Researcher: The target is a bacterial virulence factor domain-containing protein.

Target sequence: MQEFLARISQRRAASRSGRLRGSGILTRYQILYWKTVPAQVKVFPESGRPLTRLMPDRFQAEIDRMAMEQGLAGTDDYLNQWQWTAKLERSGNPAQVLEALIQELEAEWNSRSSE

Starting nanobody, numbered sequentially along the chain: QVQLQESGGGLVQAGGSLRLSCAASERSDRIKFTGWFRQGPGKEREFAAAIRLSDGSTYYADSVKGRFTISRDNDKNTVYLQMNSLKPDDTAVYYCAAMELPYPELVRFSEFYDYWGQGTQVTVSS

Predicted starting complex, target first:
């Protein structure tokens, strides 16, 4: 269930080891999933409120489609599929991390859909 | 940068009424729901009510249904909670919160709300 999500998070954390050094800032973040579909990205600045961004509308449409197709709409099983990842860290300031995560999640999703 | 500010809390006798307001600092198309949560002494924060800003659909906890009414004024970026027939058990800090996710099934769960006010105290004496 979470191995796909873990592989995504692990790939991002391990990629570019030692070659890409940001401004020296590490930003904490979490991703909200429904099953394997990313829905929202949350990043945590050193001070102040978290910054959030919904994934594009097609992700919401996919959650709706999967929920209806699998008979989950209106059930406890549907609600149980909503999960935040653990808090992870990534080089970059909060805005940079937020934009990078959105683009990487979109790219990963597009590669799944094109197969 | 939406900021939420609650007002209208205070001390009231049992059976009385209060009206809470939640003003948002700016209009945001990202916000789909505004809701109220409350935390009584020694208790966990619990859902009270929510409203969908697009169509005015309302959602209530069983403990307040029939006594509380949530409403909105989108032109003023303000949501109201009219609390009638107040009981000592309604004593709590009331928090306004806003949610960007468009799923009404999630409105009662605080972990899905993205913006929170500082809270306003409501005390109901017997």
């Amino acid at each position: 269930m979470q191995e796909f999500l873990a592989r995504i998070s692990q790939r991002r954390a391990a990629s570019r080891s030692g070659r890409l050094r940001g401004s020296g800032i590490l930003t904490r973040y979490q991703i909200l999933y429904w099953k394997t579909v990313p829905a929202q990205v949350k990043v945590f600045p050193e001070s102040g409120r978290p910054l959030t961004r919904l994934m594009p509308d097609r992700f919401q449409a996919e959650i709706d489609r999967m929920a209806m197709e699998q008979g989950l709409a209106g059930t406890d099983d549907y609600l149980n599929q909503w999960q935040w990842t653990a808090k992870l860290e990534r080089s970059g300031n909060p805005a940079q991390v937020l934009e990078a995560l959105i683009q990487e999640l979109e790219a990963e999703w597009n590669s799944r859909s094109s197969e | 940068q939406v900021q939420l500010q609650e007002s209208g809390g205070g001390l009231v006798q049992a059976g009385g009424s209060l009206r809470l307001s939640c003003a948002a600092s700016e209009r945001s198309d990202r916000i789909k729901f505004t809701g109220w949560f409350r935390q009584g002494p020694g208790k966990e924060r619990e859902f009270a009510a929510a409203i969908r800003l697009s169509d005015g659909s309302t959602y209530y906890a069983d403990s307040v249904k029939g006594r509380f009414t949530i409403s909105r004024d989108n032109d003023k970026n303000t949501v109201y909670l009219q609390m009638n027939s107040l009981k000592p058990d309604d004593t709590a800090v009331y928090y306004c919160a806003a949610m960007e996710l468009p799923y009404p099934e999630l409105v009662r769960f605080s972990e899905f709300y993205d913006y929170w006010g500082q809270g306003t105290q409501v005390t109901v004496s017997s």

Modeller: Every structure and binding outcome here is a computed prediction, not a measurement.

Researcher: What does Glu111 to Gln, in the binder's CDR3 loop, do?

Modeller: It is predicted to impair binding, so the starting design stays. Glu111 only grazes the target's Trp84, and with the neutral amide the binder cannot be placed reliably. Such a slight contact does not explain the loss.

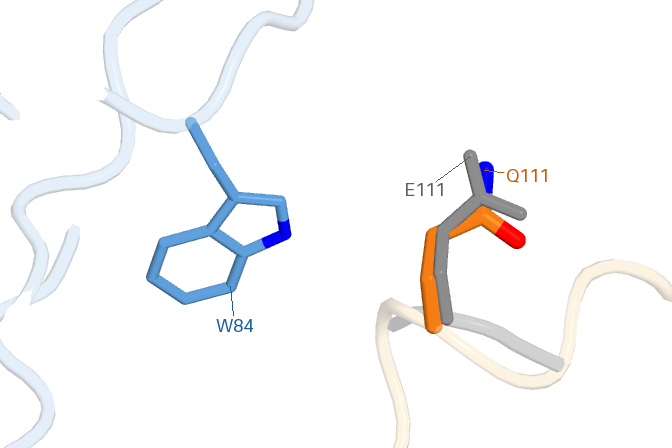
Glu111 to Gln near target Trp84, with the old side chain gray, the new one orange and target residues blue. Each close-up shows one of several predicted models, with close polar atoms joined by dashes; the text goes by what most predictions agree on, which may be fewer bonds.

Researcher: And Pro102 to Arg, in the same loop?

Modeller: This design is predicted to bind worse and is dropped. Pro102 rests against Gln60 in a target helix, while the arginine variant has no dependable placement. Proline restricts the backbone, so it may help hold the loop in shape.

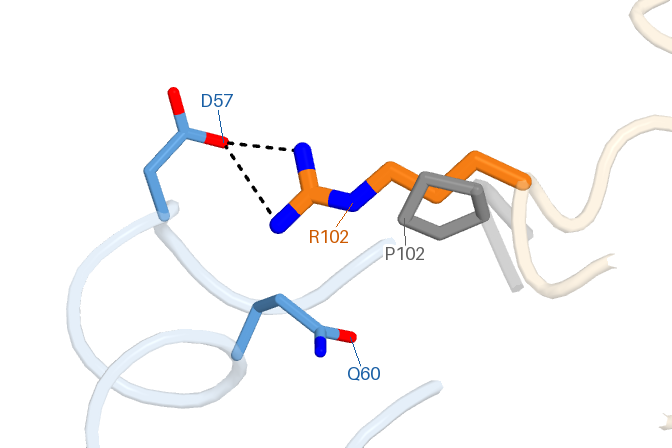
Pro102 to Arg, with target Asp57 and Gln60.

Researcher: What about Glu105 to Met, Leu106 to Asn and Phe109 to Leu together in CDR3?

Modeller: They are predicted to destabilize the complex greatly, and none is kept. The original residues lie against the target's Tyr78, Trp82 and Leu79, respectively, and the new arrangement is uncertain. Losing hydrophobic contact is a plausible cause, but no single substitution can be blamed.

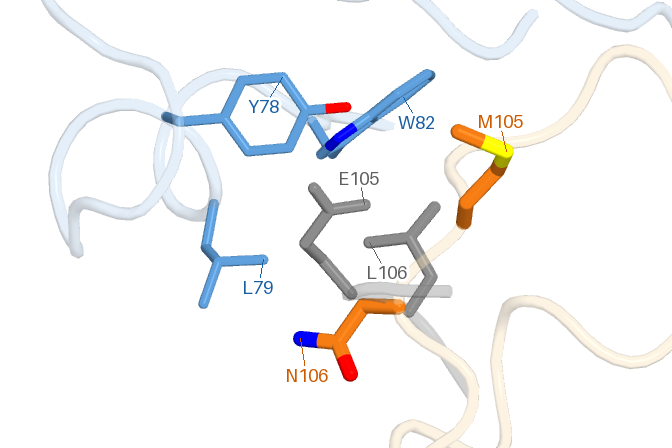
Glu105 to Met and Leu106 to Asn, laid onto the earlier pose, with target Tyr78, Leu79 and Trp82.

Researcher: How do Glu100 to Leu, Glu111 to Gln and Tyr115 to Asn, all in CDR3, fare?

Modeller: Together they are predicted to improve binding, giving the best design so far. Glu100 hydrogen-bonds to the target's Thr52, whereas Leu100 nestles against both Thr52 and Leu54, a strand surface that may suit a nonpolar side chain. Gln111 and Asn115 only brush the target.

Elsewhere, binder Tyr103 gains a hydrogen bond to target Asp64, and binder Asp114 gains a salt bridge to target Lys42 and a hydrogen bond to Thr52. The binder's Val2 loses its backbone hydrogen bond to target Arg49, and its Leu101 loses contact with target Leu32. This design alone cannot assign the credit, though Gln111 by itself was unfavorable.

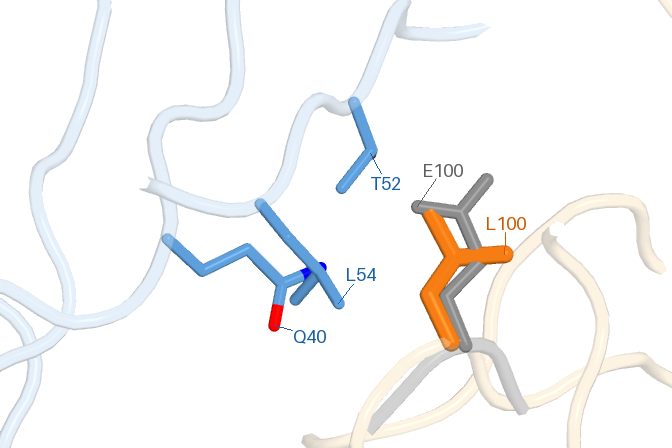
Glu100 to Leu, with target Gln40, Thr52 and Leu54.

Researcher: From there, what happens with Leu101 to Tyr, next door?

Modeller: It is predicted to bind far worse, so leucine stays. Leu101 sits against the target's hydrophobic Leu54 and Trp82, and with tyrosine no clear binding arrangement emerges. The larger ring and its hydroxyl may not fit there.

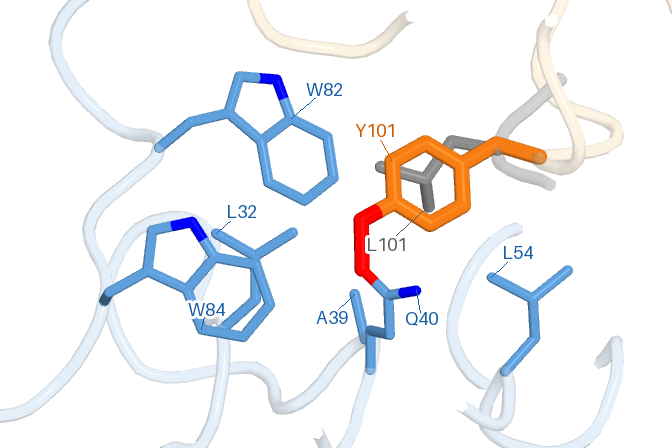
Leu101 to Tyr, with target residues including Leu32, Leu54 and Trp82.

Researcher: What about Arg30 to Ser, in CDR1?

Modeller: That is predicted to stabilize the complex, and it becomes the best design so far. Arg30 lies near the target's Arg53, while serine makes no lasting contact. Removing repulsion between two positive charges probably helps, even though binder Asp114 loses its hydrogen bond to target Thr52.

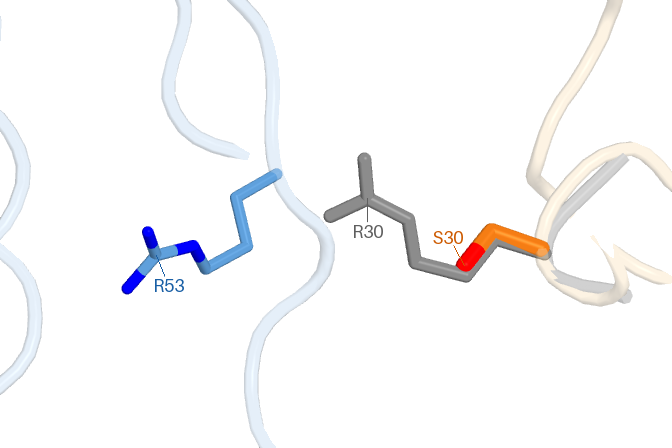
Arg30 to Ser, with target Arg53.

Researcher: With Ser30 in place, how does Leu101 to Tyr do?

Modeller: Again it is predicted to impair binding severely and is discarded. Leucine's contacts with target Leu54 and Trp82 give way to an uncertain placement. The repeat suggests a local problem that the CDR1 substitution does not relieve.

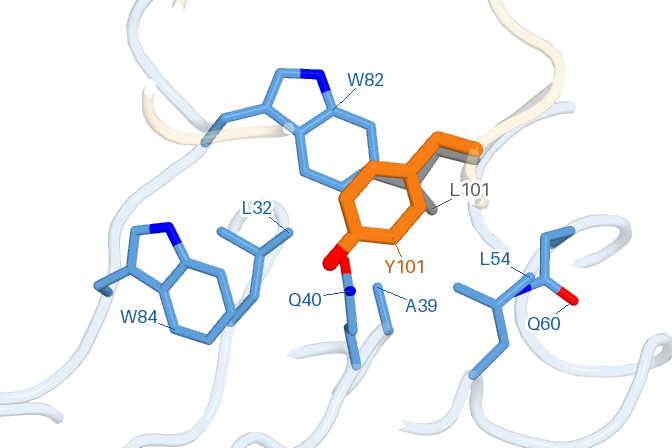
Leu101 to Tyr, laid onto the earlier pose, with target residues including Leu32, Leu54 and Trp82.

Researcher: And Asn115 to His, at the end of CDR3?

Modeller: Histidine is predicted to destabilize the complex greatly and is not kept. Asn115 just reaches the target's Arg49, and His115 has no consistent partner. The larger losses are elsewhere: binder Tyr103's hydrogen bonds to target Asp64 and the Gln60 backbone, and binder Asp114's salt bridge to target Lys42. The ring may shift the loop.

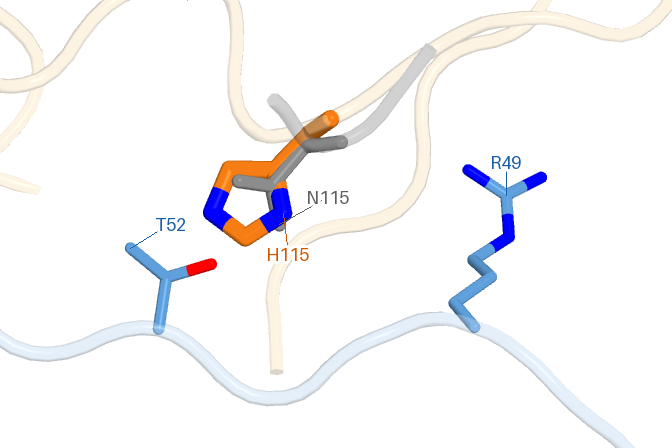
Asn115 to His, with target Arg49 and Thr52.

Researcher: What does Asn115 to Tyr, restoring the starting residue, do?

Modeller: The reversal is predicted to bind far worse, so Asn115 stays. Tyrosine gives up the light contact with target Arg49. Binder Val2 regains its backbone bond to that arginine, but binder Gln1 leaves target Leu51, and Tyr103 loses the same hydrogen bonds as before. This isolates a benefit of Asn115, probably an indirect one through the loop's position.

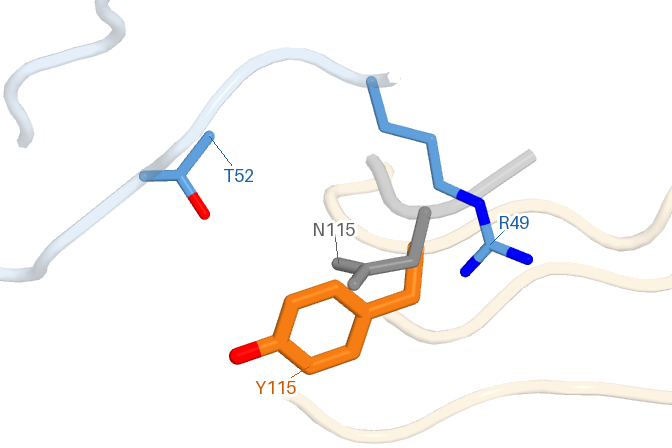
Asn115 to Tyr, with target Arg49 and Thr52.

Researcher: How about Leu101 to Ser?

Modeller: It is predicted to impair binding greatly and is dropped. Small, polar serine is unlikely to replace leucine against target Leu54 and Trp82, and the binder's position becomes unclear. Taken with tyrosine, this suggests that both size and hydrophobicity matter here.

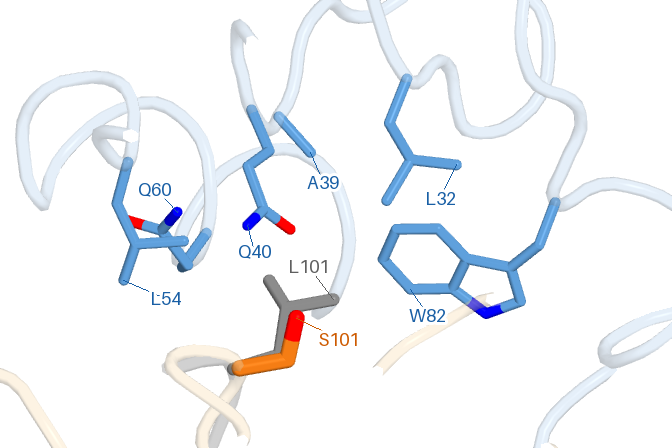
Leu101 to Ser, laid onto the earlier pose, with target residues including Leu32, Leu54 and Trp82.

Researcher: And Gln111 to Leu?

Modeller: This design is predicted to bind much worse, so glutamine remains. Both residues lie against the target's Trp84 and make a backbone hydrogen bond to it. The contacts do not explain the difference.

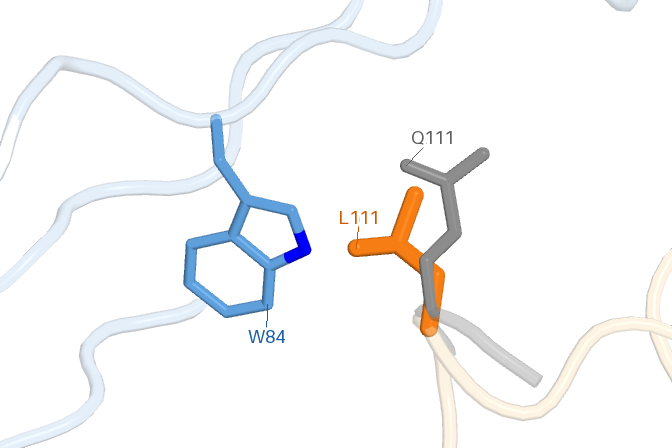
Gln111 to Leu, with target Trp84.

Researcher: What comes of Leu100 to Phe?

Modeller: It is predicted to destabilize the complex substantially and is set aside. Leucine contacts target Thr52 and Leu54, while phenylalanine keeps only Thr52. Although binder Asp114 regains its hydrogen bond to Thr52, the flat ring seems to fit this strand less well than a branched chain.

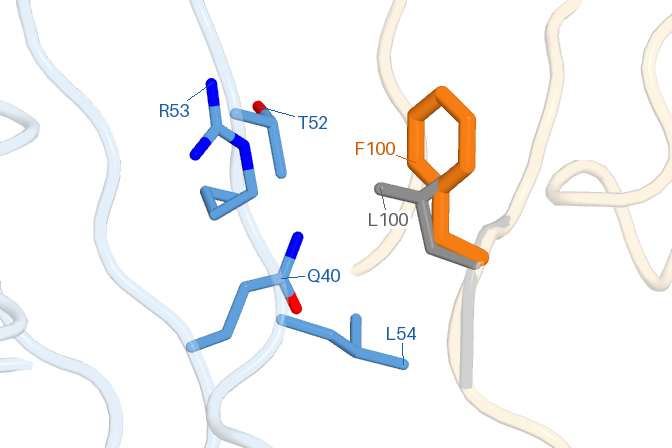
Leu100 to Phe, with target Gln40, Thr52, Arg53 and Leu54.

Researcher: What about Phe112 to Leu, also in CDR3?

Modeller: Leucine is predicted to impair binding sharply, so Phe112 stays. The ring spans the target's Leu32 and Trp82, but leucine reaches only Leu32. Binder Gln111 also stops resting against target Trp84. Binder Asp114's bond to target Thr52 returns, apparently without making up for the lost aromatic contact.

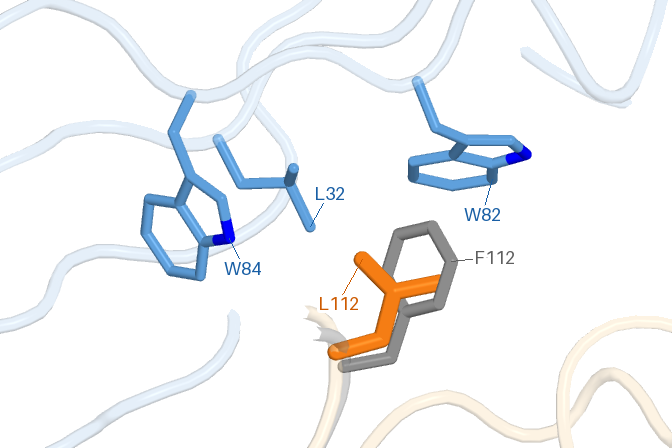
Phe112 to Leu, with target Leu32, Trp82 and Trp84.

Researcher: And Tyr103 to Arg, in the same loop?

Modeller: It is predicted to bind better and becomes the best design so far. Like tyrosine, arginine lies against target Trp82 and hydrogen-bonds to the Gln60 backbone. It replaces the hydrogen bond to target Asp64 with a salt bridge, and adds hydrogen bonds to Gln60 and Tyr78. A positive charge likely suits this acidic spot on the helix.

Binder Leu101 also regains target Leu32, and binder Glu105 gains a hydrogen bond to target Tyr78, though binder Gln111 no longer rests against target Trp84.

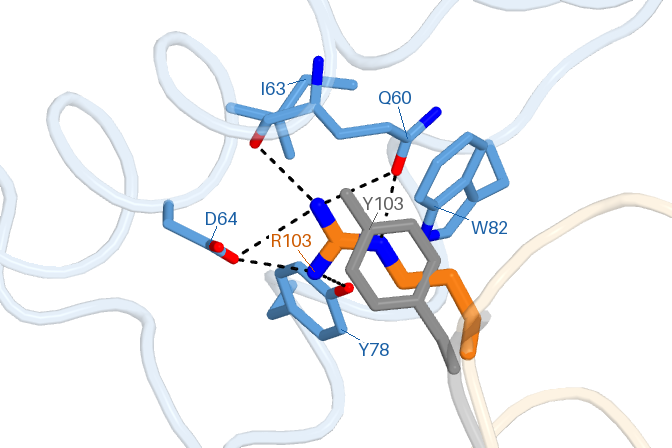
Tyr103 to Arg, with target Gln60, Ile63, Asp64, Tyr78 and Trp82.

Researcher: How do Leu100 to Tyr, Arg103 to Asn and Phe112 to Ile do together?

Modeller: They are predicted to destabilize the complex greatly and are not kept. The original residues engage target Leu54, Asp64 and Trp82, among others, and the variant has no trustworthy placement. Asparagine cannot form the salt bridge, and the other substitutions resemble earlier unfavorable ones, but their effects cannot be separated.

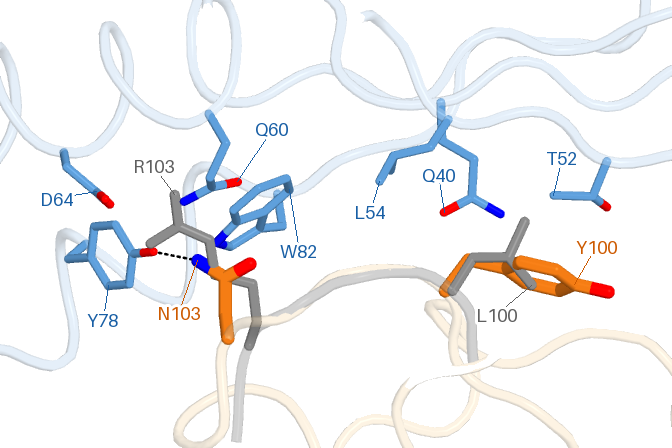
Arg103 to Asn and Leu100 to Tyr, with target residues including Thr52, Leu54, Asp64 and Trp82.

Researcher: Which design is best overall?

Modeller: The one carrying Arg30 to Ser, Glu100 to Leu, Tyr103 to Arg, Glu111 to Gln and Tyr115 to Asn. It is predicted to bind far better than the start, with a confidently modelled interface.

Final sequence: QVQLQESGGGLVQAGGSLRLSCAASERSDSIKFTGWFRQGPGKEREFAAAIRLSDGSTYYADSVKGRFTISRDNDKNTVYLQMNSLKPDDTAVYYCAAMLLPRPELVRFSQFYDNWGQGTQVTVSS

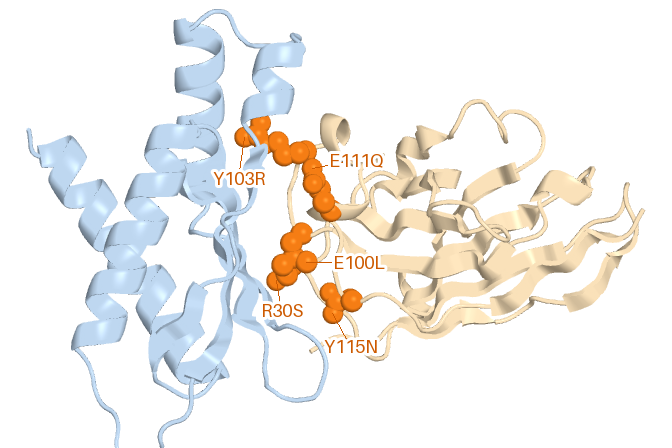
The whole final complex, with the target pale blue, the binder pale orange and side chains that differ from the start as orange spheres.

Researcher: What does this target want from a binder?

Modeller: The predictions favor an interface carried by CDR3, with binder Leu100, Leu101 and aromatic Phe112 covering the target's Thr52, Leu54, Leu32 and Trp82. Binder Pro102, Glu105 and Leu106 extend the contact to target Gln60, Tyr78 and Trp82. Complementary charges flank this patch: binder Arg103 meets target Asp64, and binder Asp114 meets target Lys42. In this setting, the binder also does best with the amides Gln111 and Asn115.

They argue against a positive charge at binder position 30, near target Arg53, and against rings at 100, 101 or 115. They also disfavor serine at 101, arginine at 102, and leucine at 111 or 112.